A tryptophan on a helix near the N-terminus is the most distinctive residue at this site on the helix-turn-helix domain of transcription factor E from Pyrobaculum arsenaticum. The binder is a nanobody, numbered sequentially rather than by an antibody scheme.

Target: MKDAYLYVVEKSVAWEFDSPEYGRLARKIVELLYERKEDLTDDRIAILLNISTAETRRILQYLMKLNLIGVRKKTTEDYRIEYAWYVDDEIIR

Starting nanobody: QLQLVESGGGLVQAGGSMRLSCAASRNIDFYSMGWHRQAPGKQRELVAKIGLMRTRYADSVKGRFTISRDNTKNTVYLQMNSLKVEDTAVYYCAAFDPRSVETYWGQGTQVTVSS

Predicted starting complex, target first:
Amino acid sequence: MKDAYLYVVEKSVAWEFDSPEYGRLARKIVELLYERKEDLTDDRIAILLNISTAETRRILQYLMKLNLIGVRKKTTEDYRIEYAWYVDDEIIR
Amino acid sequence: QLQLVESGGGLVQAGGSMRLSCAASRNIDFYSMGWHRQAPGKQRELVAKIGLMRTRYADSVKGRFTISRDNTKNTVYLQMNSLKVEDTAVYYCAAFDPRSVETYWGQGTQVTVSS
């Protein structure tokens, strides 16, 4: 995973939220998404990292504004709309 | 190479109001903007910043100062009300580029609050 991308994610989130801790969480979120190679919902990310969904959503929304993270719209088996987040090689380039 | 130019500073009586402006040389839609100040013999300190999702103020100015931006004019403002002698400083406009983690600074404008 590219060190420059991780640096930008961590430092920019820390700056926006005035929180080095949020910066570290943002880094963990993008690392998780890249390592697993699968799209995850905000709820699933929050569970896997043992953090609140509210913190997760704030970080995801900010990263999306910066085009530092991807999101896909999915239709579930019960016909509900769900948003899943991802980080791939195109995003980190 | 973003250039920032501050204006609106000067002398004002304690209790008065003043508005600072910061003109940017490029579009600022994706920049986080801020005002810092430096009083004689002190370190530069954050006054206010307006990020992409949040706005923050130093405790010493909360309720008295308001930061705002007009992206159509590439301009950031600092409205300063109920000014105190301790607000006397050079005020600097700053722009943070969150995509490169770089900060750009203006040359500053003097604000002097007389008692």
């Amino acid at each position: 995973m590219k060190d420059a991308y991780l640096y930008v994610v961590e430092k920019s989130v820390a700056w926006e939220f005035d929180s080095p801790e949020y910066g570290r969480l943002a880094r963990k979120i993008v690392e998780l998404l890249y390592e697993r190679k699968e799209d995850l919902t905000d709820d699933r990310i929050a569970i896997l990292l043992n953090i609140s969904t509210a913190e997760t959503r704030r970080i995801l929304q900010y990263l999306m504004k910066l085009n530092l993270i991807g999101v896909r719209k999915k239709t579930t088996e019960d016909y509900r709309i769900e948003y899943a987040w991802y980080v791939d090689d195109e995003i980190i380039r | 190479q973003l250039q920032l130019v501050e204006s609106g500073g000067g002398l004002v009586q304690a209790g008065g109001s003043m508005r600072l402006s910061c003109a940017a040389s490029r579009n600022i839609d994706f920049y986080s903007m801020g005002w810092h100040r430096q009083a004689p013999g002190k370190q530069r300190e954050l006054v206010a910043k307006i990020g992409l999702m949040r706005t923050r103020y130093a405790d010493s100015v909360k309720g008295r100062f308001t930061i705002s931006r007009d992206n159509t004019k590439n301009t950031v403002y600092l409205q300063m009300n109920s000014l105190k002698v301790e607000d006397t400083a050079v005020y600097y406009c700053a722009a943070f580029d969150p995509r490169s983690v770089e900060t750009y600074w203006g040359q500053g404008t003097q604000v002097t609050v007389s008692s």

All structures and outcomes here are computed from models of the interface, not measured. Each round mutates the template, meaning the best nanobody so far.

Initially, target Trp15 touches nanobody Ser32 (CDR1), Lys49 (CDR2) and Phe96 (CDR3). The backbone of CDR2 residues Leu52, Met53 and Arg54 hydrogen-bonds to target Glu16, while nanobody Lys49, Arg54 and Arg56 form salt bridges with target Asp18. In CDR3, Pro98 bonds through its backbone to target Ser12, and Val101 rests against target Tyr7, Val8 and Lys11.

Round 1 changes phenylalanine 30 to tyrosine in CDR1, along with proline 98 to isoleucine and valine 101 to tyrosine. Predicted affinity decreases sharply. Both CDR3 residues had sat against the target helix, so larger replacements may crowd it, but the model finds no reliable binding mode and no single mutation can be blamed.

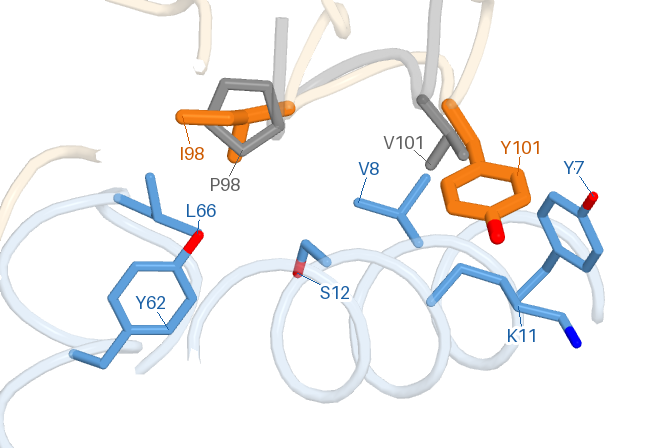
Valine 101 to tyrosine and proline 98 to isoleucine, with old side chains gray, new ones orange, and target residues including Tyr7, Ser12 and Leu66 blue. The close-ups each come from a single predicted structure, whose polar contacts are dashed; the description keeps to bonds found in a majority of the models.

Round 2 tries proline 98 to glycine, which is expected to enhance affinity and is carried forward. Glycine keeps the backbone bond to target Ser12 but gives up proline's contact with target Leu66. Nanobody Phe30 now settles against target Lys65 and Leu66, and nanobody Ser32 bonds to target Glu16. Removing the rigid ring plausibly lets the loops seat better.

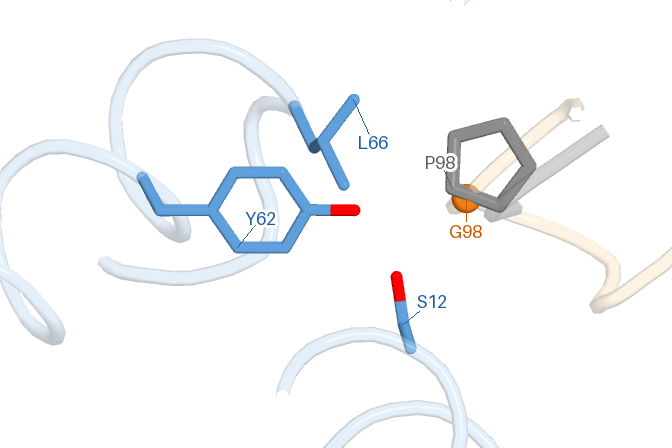
Proline 98 to glycine, beside target Ser12, Tyr62 and Leu66.

Round 3 combines methionine 53 to tyrosine, phenylalanine 96 to leucine and glycine 98 to tyrosine. It underperforms badly in silico. The template's flexible Met53 lies among target Glu16, Phe17, Arg58, Gln61, Tyr62 and Lys65, where a stiff ring may fit poorly. That remains a guess, since the mutant cannot be placed with confidence.

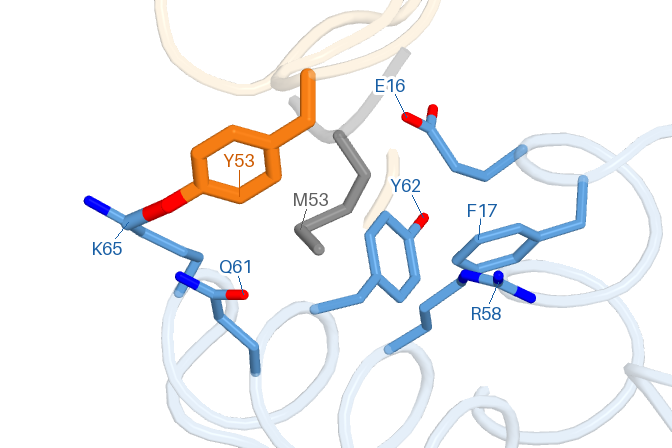
Methionine 53 to tyrosine, with target Phe17, Gln61, Tyr62 and Lys65.

Round 4 takes lysine 49 to histidine and leucine 52 to histidine, and predicted affinity falls steeply. No dependable complex emerges. Histidine is shorter than lysine and mostly neutral, so it probably cannot replace the salt bridge to target Asp18. It is also a polar substitute for a leucine lying against target Tyr62 and Leu66.

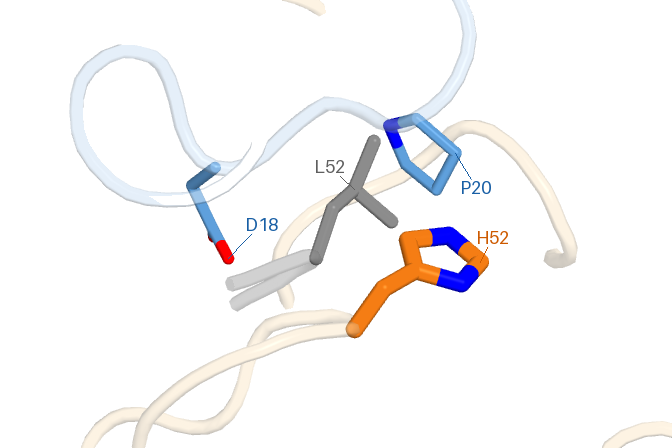
Leucine 52 to histidine, with the template overlaid on the new pose and target Asp18 and Pro20 drawn.

Round 5 pairs phenylalanine 30 to asparagine with valine 101 to glycine. This is expected to reduce affinity greatly. Asn30 only grazes target Leu66, where the ring had covered both it and Lys65. Gly101 trades packing against target Val8 and Lys11 for a backbone bond to the latter. Lost hydrophobic contact is the likely cost.

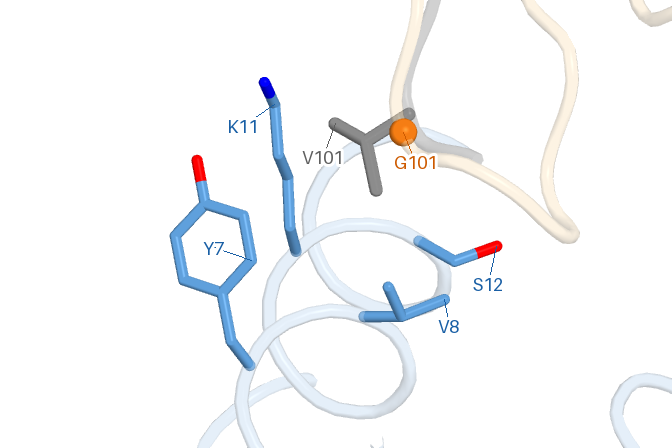
Valine 101 to glycine, near target Tyr7, Val8, Lys11 and Ser12.

Round 6 brings arginine 56 to lysine and phenylalanine 96 to leucine. Predicted affinity increases slightly, and both join the template. Lys56 preserves the salt bridge to target Asp18, while Leu96 holds target Trp15 but no longer reaches Ser12. Nanobody Arg99 in CDR3 gains hydrogen bonds to the backbone of target Leu66 and Asn67. Either mutation could be responsible.

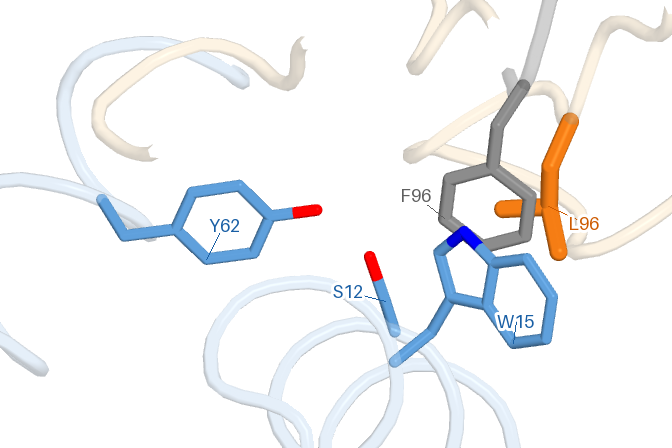
Phenylalanine 96 to leucine, alongside target Ser12, Trp15 and Tyr62.

In round 7, arginine 54 to threonine and leucine 96 to phenylalanine leave predicted affinity essentially unchanged, so the template stays. Thr54 adds hydrogen bonding to target Glu16, and Phe96 regains target Ser12. However, nanobody Arg99 loses its bonds to the target backbone, and these changes may cancel.

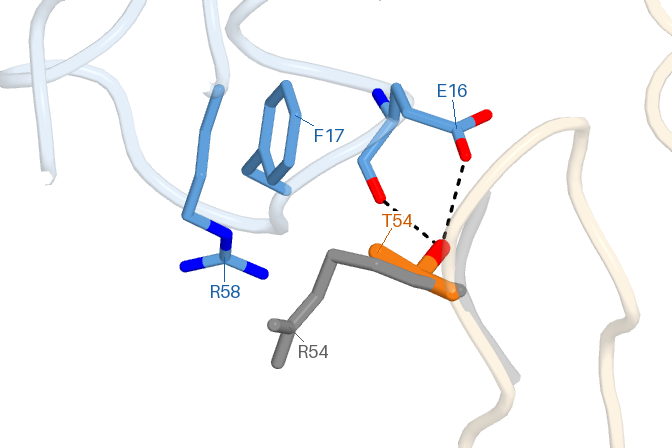
Arginine 54 to threonine, with target Glu16, Phe17 and Arg58.

Round 8 couples leucine 96 to phenylalanine with valine 101 to alanine, and underperforms in silico. Phe96 again touches target Ser12 and Trp15, but Ala101 meets only target Val8, where valine had reached Tyr7, Lys11 and Ser12. Thinner packing may explain the drop, as may the renewed loss of nanobody Arg99's hydrogen bonds.

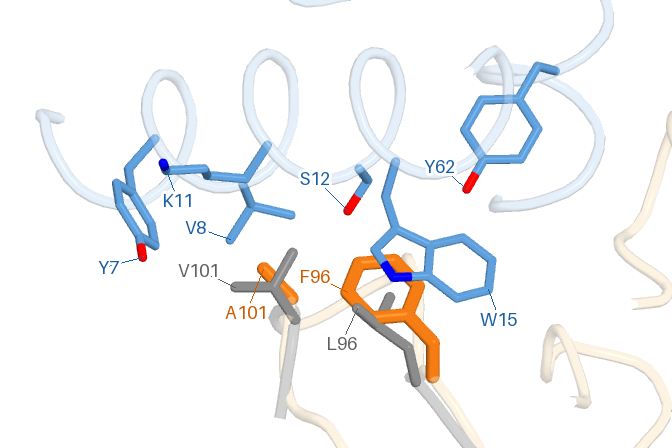
Valine 101 to alanine and leucine 96 to phenylalanine, with target Val8, Ser12 and Trp15.

Round 9 isolates valine 101 to alanine. Predicted affinity decreases slightly. Here alanine touches target Tyr7, Val8 and Lys11 and makes a backbone bond to that lysine, yet a methyl group presumably buries less surface than valine. Comparison with round 8 suggests that Phe96 is a small liability alongside Ala101.

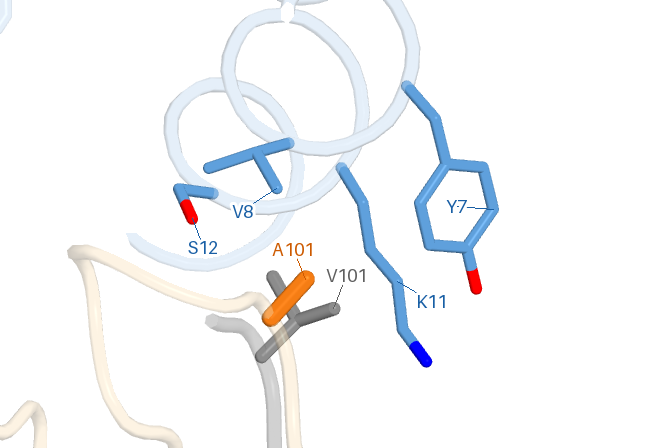
Valine 101 to alanine, beside target Tyr7, Val8, Lys11 and Ser12.

Round 10 makes arginine 54 to leucine and lysine 56 to arginine. It roughly matches the template in silico and is not kept. Leu54 retains the backbone bond to target Glu16 and the contact with Phe17, neither of which requires a charge. Arg56 pairs with target Asp18 just as lysine does, so either basic residue seems to serve.

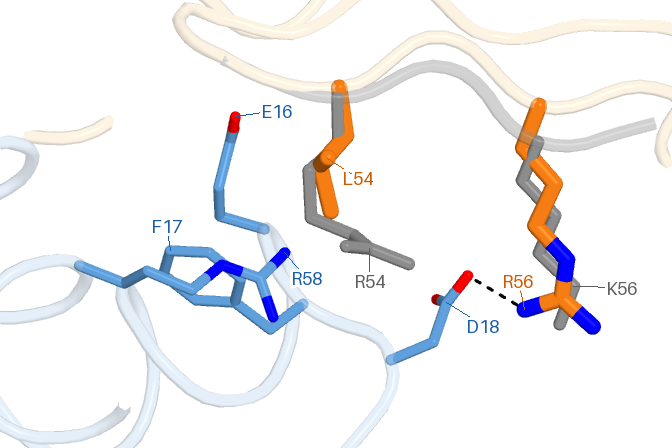
Arginine 54 to leucine and lysine 56 to arginine, near target Glu16, Phe17 and Asp18.

Round 11 introduces phenylalanine 30 to aspartate, arginine 54 to asparagine and lysine 56 to asparagine. A large decrease in predicted affinity follows. Asn54 keeps the old contacts and adds a bond to target Arg58, but Asn56 loses the salt bridge to target Asp18, and Asp30 puts a charge against hydrophobic target Leu66. Nanobody Arg99 also approaches the similarly charged target Arg93. Any of these electrostatic changes could hurt.

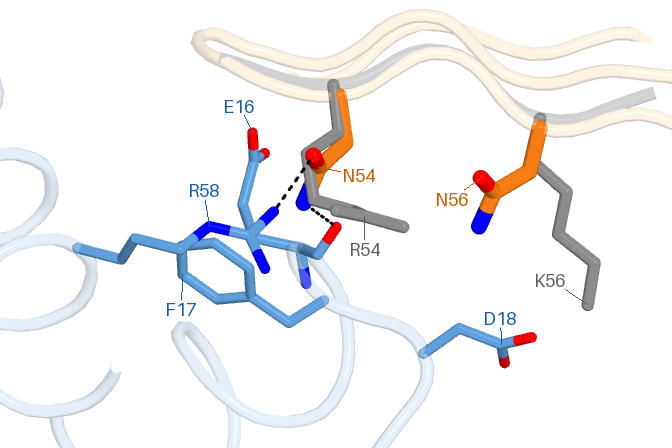
Arginine 54 to asparagine and lysine 56 to asparagine, with target Glu16, Asp18 and Arg58.

Round 12, glycine 98 to phenylalanine, is expected to reduce affinity severely. The ring touches target Ser12, Trp15, Glu16, Tyr62 and Leu66, but the backbone bond to Ser12 disappears, and nanobody Arg99 lets go of target Leu66 and Asn67. The bulk apparently displaces CDR3, costing more than the new packing returns.

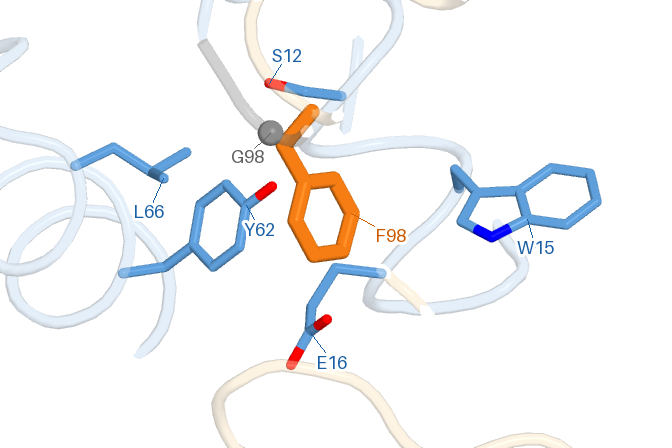
Glycine 98 to phenylalanine, among target Ser12, Trp15, Glu16, Tyr62 and Leu66.

With valine 101 to asparagine in round 13, predicted affinity decreases. Asparagine still lies against target Tyr7 and Lys11 but loses Ser12. Since it is close to valine in size, polarity is the likelier problem: the amide would shed water without gaining a hydrogen bond to the target.

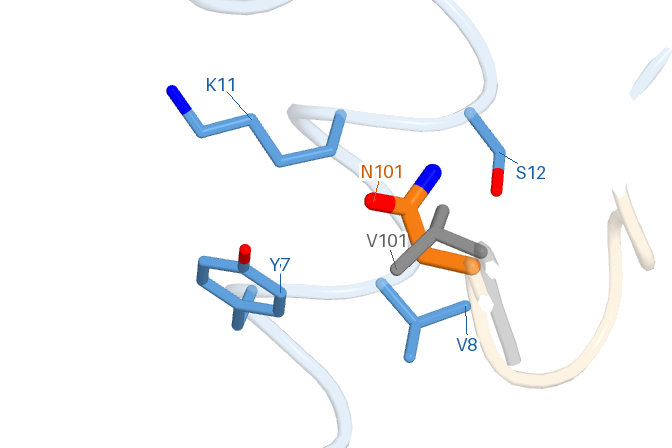
Valine 101 to asparagine, with target Tyr7, Val8, Lys11 and Ser12.

Round 14 changes glycine 51 to serine in CDR2, and the mutant underperforms in silico. Glycine hardly meets target Glu16, whereas serine hydrogen-bonds to it. Meanwhile, the backbones of nanobody Leu52 and Arg54 lose their bonds to that glutamate, so the hydroxyl seems to disrupt a better arrangement.

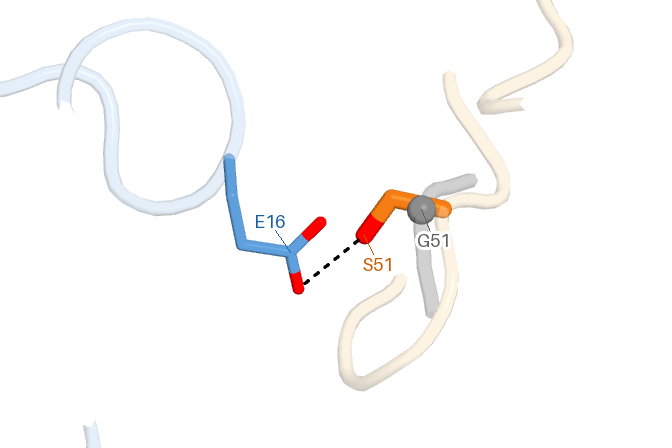
Glycine 51 to serine, next to target Glu16.

Round 15 combines serine 32 to glycine, leucine 96 to phenylalanine and, also in CDR3, aspartate 97 to asparagine. It narrowly outperforms the template in silico and replaces it. Gly32 largely withdraws from target Trp15, Phe96 covers target Ser12 as well as Trp15, and nanobody Phe30 regains target Lys65. Position 97 has no consistent target contact before or after. The contacts do not reveal which mutation helps.

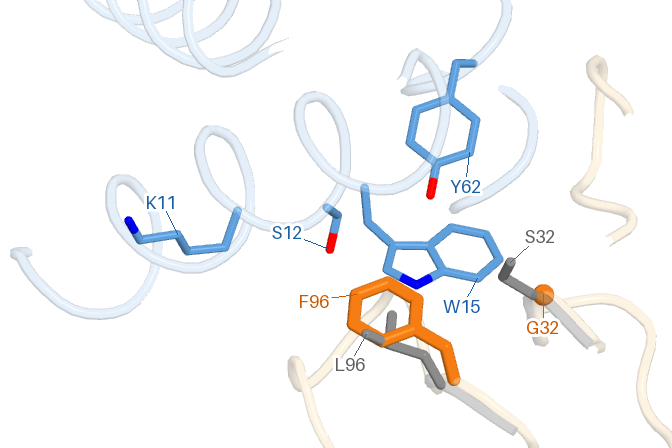
Leucine 96 to phenylalanine and serine 32 to glycine, near target Ser12, Trp15 and Tyr62.

Round 16 tests lysine 49 to tryptophan, leucine 52 to arginine and phenylalanine 96 to tryptophan. Predicted affinity drops heavily, and the binding geometry becomes uncertain. The large indoles may crowd target Trp15. The set also removes a partner for target Asp18 and puts a charge where leucine met target Tyr62 and Leu66.

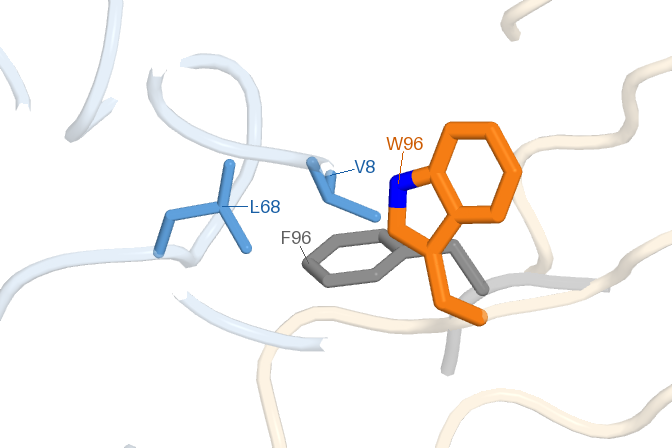
Phenylalanine 96 to tryptophan, with the template superimposed on the new pose and target Val8 and Leu68 drawn.

Round 17 takes phenylalanine 30 to glutamine, glycine 51 to tyrosine and methionine 53 to tyrosine. It underperforms by a wide margin in silico, with no trustworthy placement. Plausibly, glutamine cannot replace the ring against target Lys65 and Leu66, while the tyrosines obstruct CDR2's approach to target Glu16.

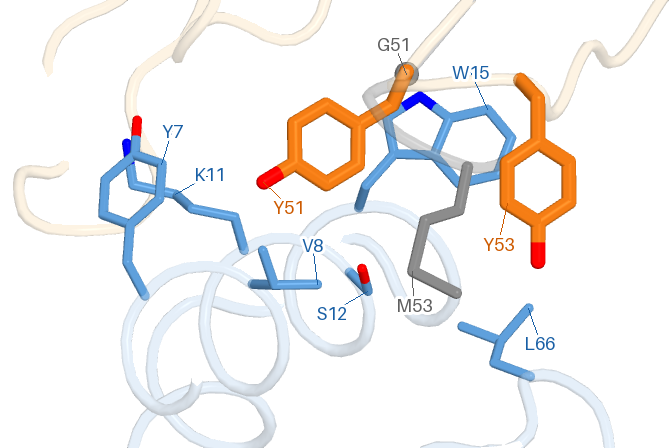
Methionine 53 to tyrosine and glycine 51 to tyrosine, with the template overlaid on the new pose and target Tyr7, Lys11 and Trp15 drawn.

Round 18 pairs leucine 52 to lysine with glycine 98 to tyrosine, which is expected to reduce affinity. Lys52 keeps target Glu16, Tyr62 and Leu66 but loses Lys65. Tyr98 retains the backbone bond to target Ser12 and reaches Trp15 and Leu66, while nanobody Phe30 loses its packing. Keeping that bond may be why the penalty is milder than with Phe98.

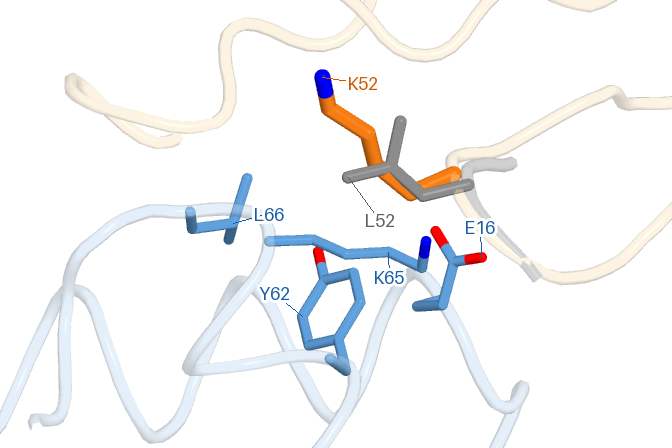
Leucine 52 to lysine, beside target Glu16, Tyr62, Lys65 and Leu66.

Round 19 tries glycine 51 to tyrosine alone, and predicted affinity decreases sharply. Where glycine only skimmed target Trp15 and Glu16, tyrosine presses against both and bonds to target Asp18. However, nanobody Lys49 loses its bond to the Trp15 backbone, and nanobody Phe30 and Leu52 lose some packing. As with serine, a side chain here appears to unsettle the surrounding contacts.

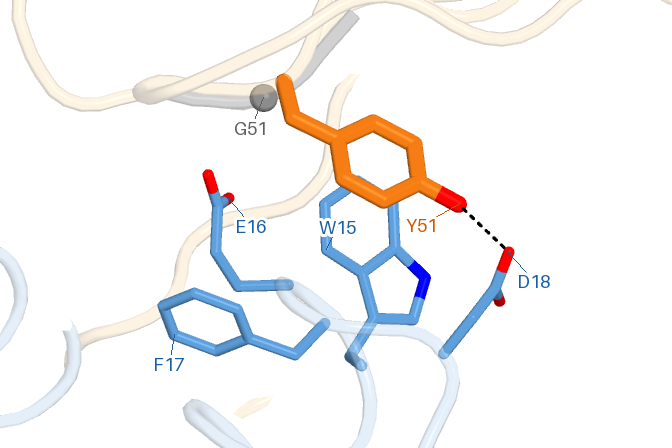
Glycine 51 to tyrosine, with target Trp15, Glu16, Phe17 and Asp18.

The best design is the round 15 template, which far outperforms the starting nanobody in silico and has a confidently predicted interface. It carries serine 32 to glycine, arginine 56 to lysine, aspartate 97 to asparagine and proline 98 to glycine, with position 96 back at phenylalanine.

Final nanobody: QLQLVESGGGLVQAGGSMRLSCAASRNIDFYGMGWHRQAPGKQRELVAKIGLMRTKYADSVKGRFTISRDNTKNTVYLQMNSLKVEDTAVYYCAAFNGRSVETYWGQGTQVTVSS

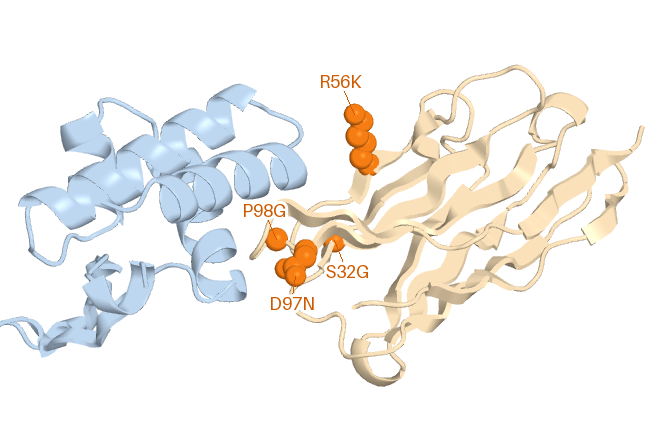
The final complex, with the target pale blue, the nanobody pale orange and side chains that differ from the start as orange spheres.

The predictions favor a binder that flanks target Trp15 with Lys49 and a phenylalanine or leucine at 96, offers target Glu16 the backbone of residues 52 to 54, and meets target Asp18 with Lys49 and a lysine or arginine at 56. The side chain at 54 appears more forgiving, accepting threonine or leucine in the combinations tried.

Around that core, the models prefer hydrophobic residues: Phe30 and Leu52 against target Lys65 and Leu66, Met53 against target Phe17 and Tyr62, and Val101 against target Tyr7, Val8 and Lys11. Only the valine is tested on its own, and smaller or more polar replacements lower predicted affinity.

Finally, the predictions favor glycine at nanobody positions 51 and 98. Avoid filling these spots, especially with aromatic rings: the added side chains can make attractive contacts of their own, but the modelled interface loses hydrogen bonds or packing elsewhere.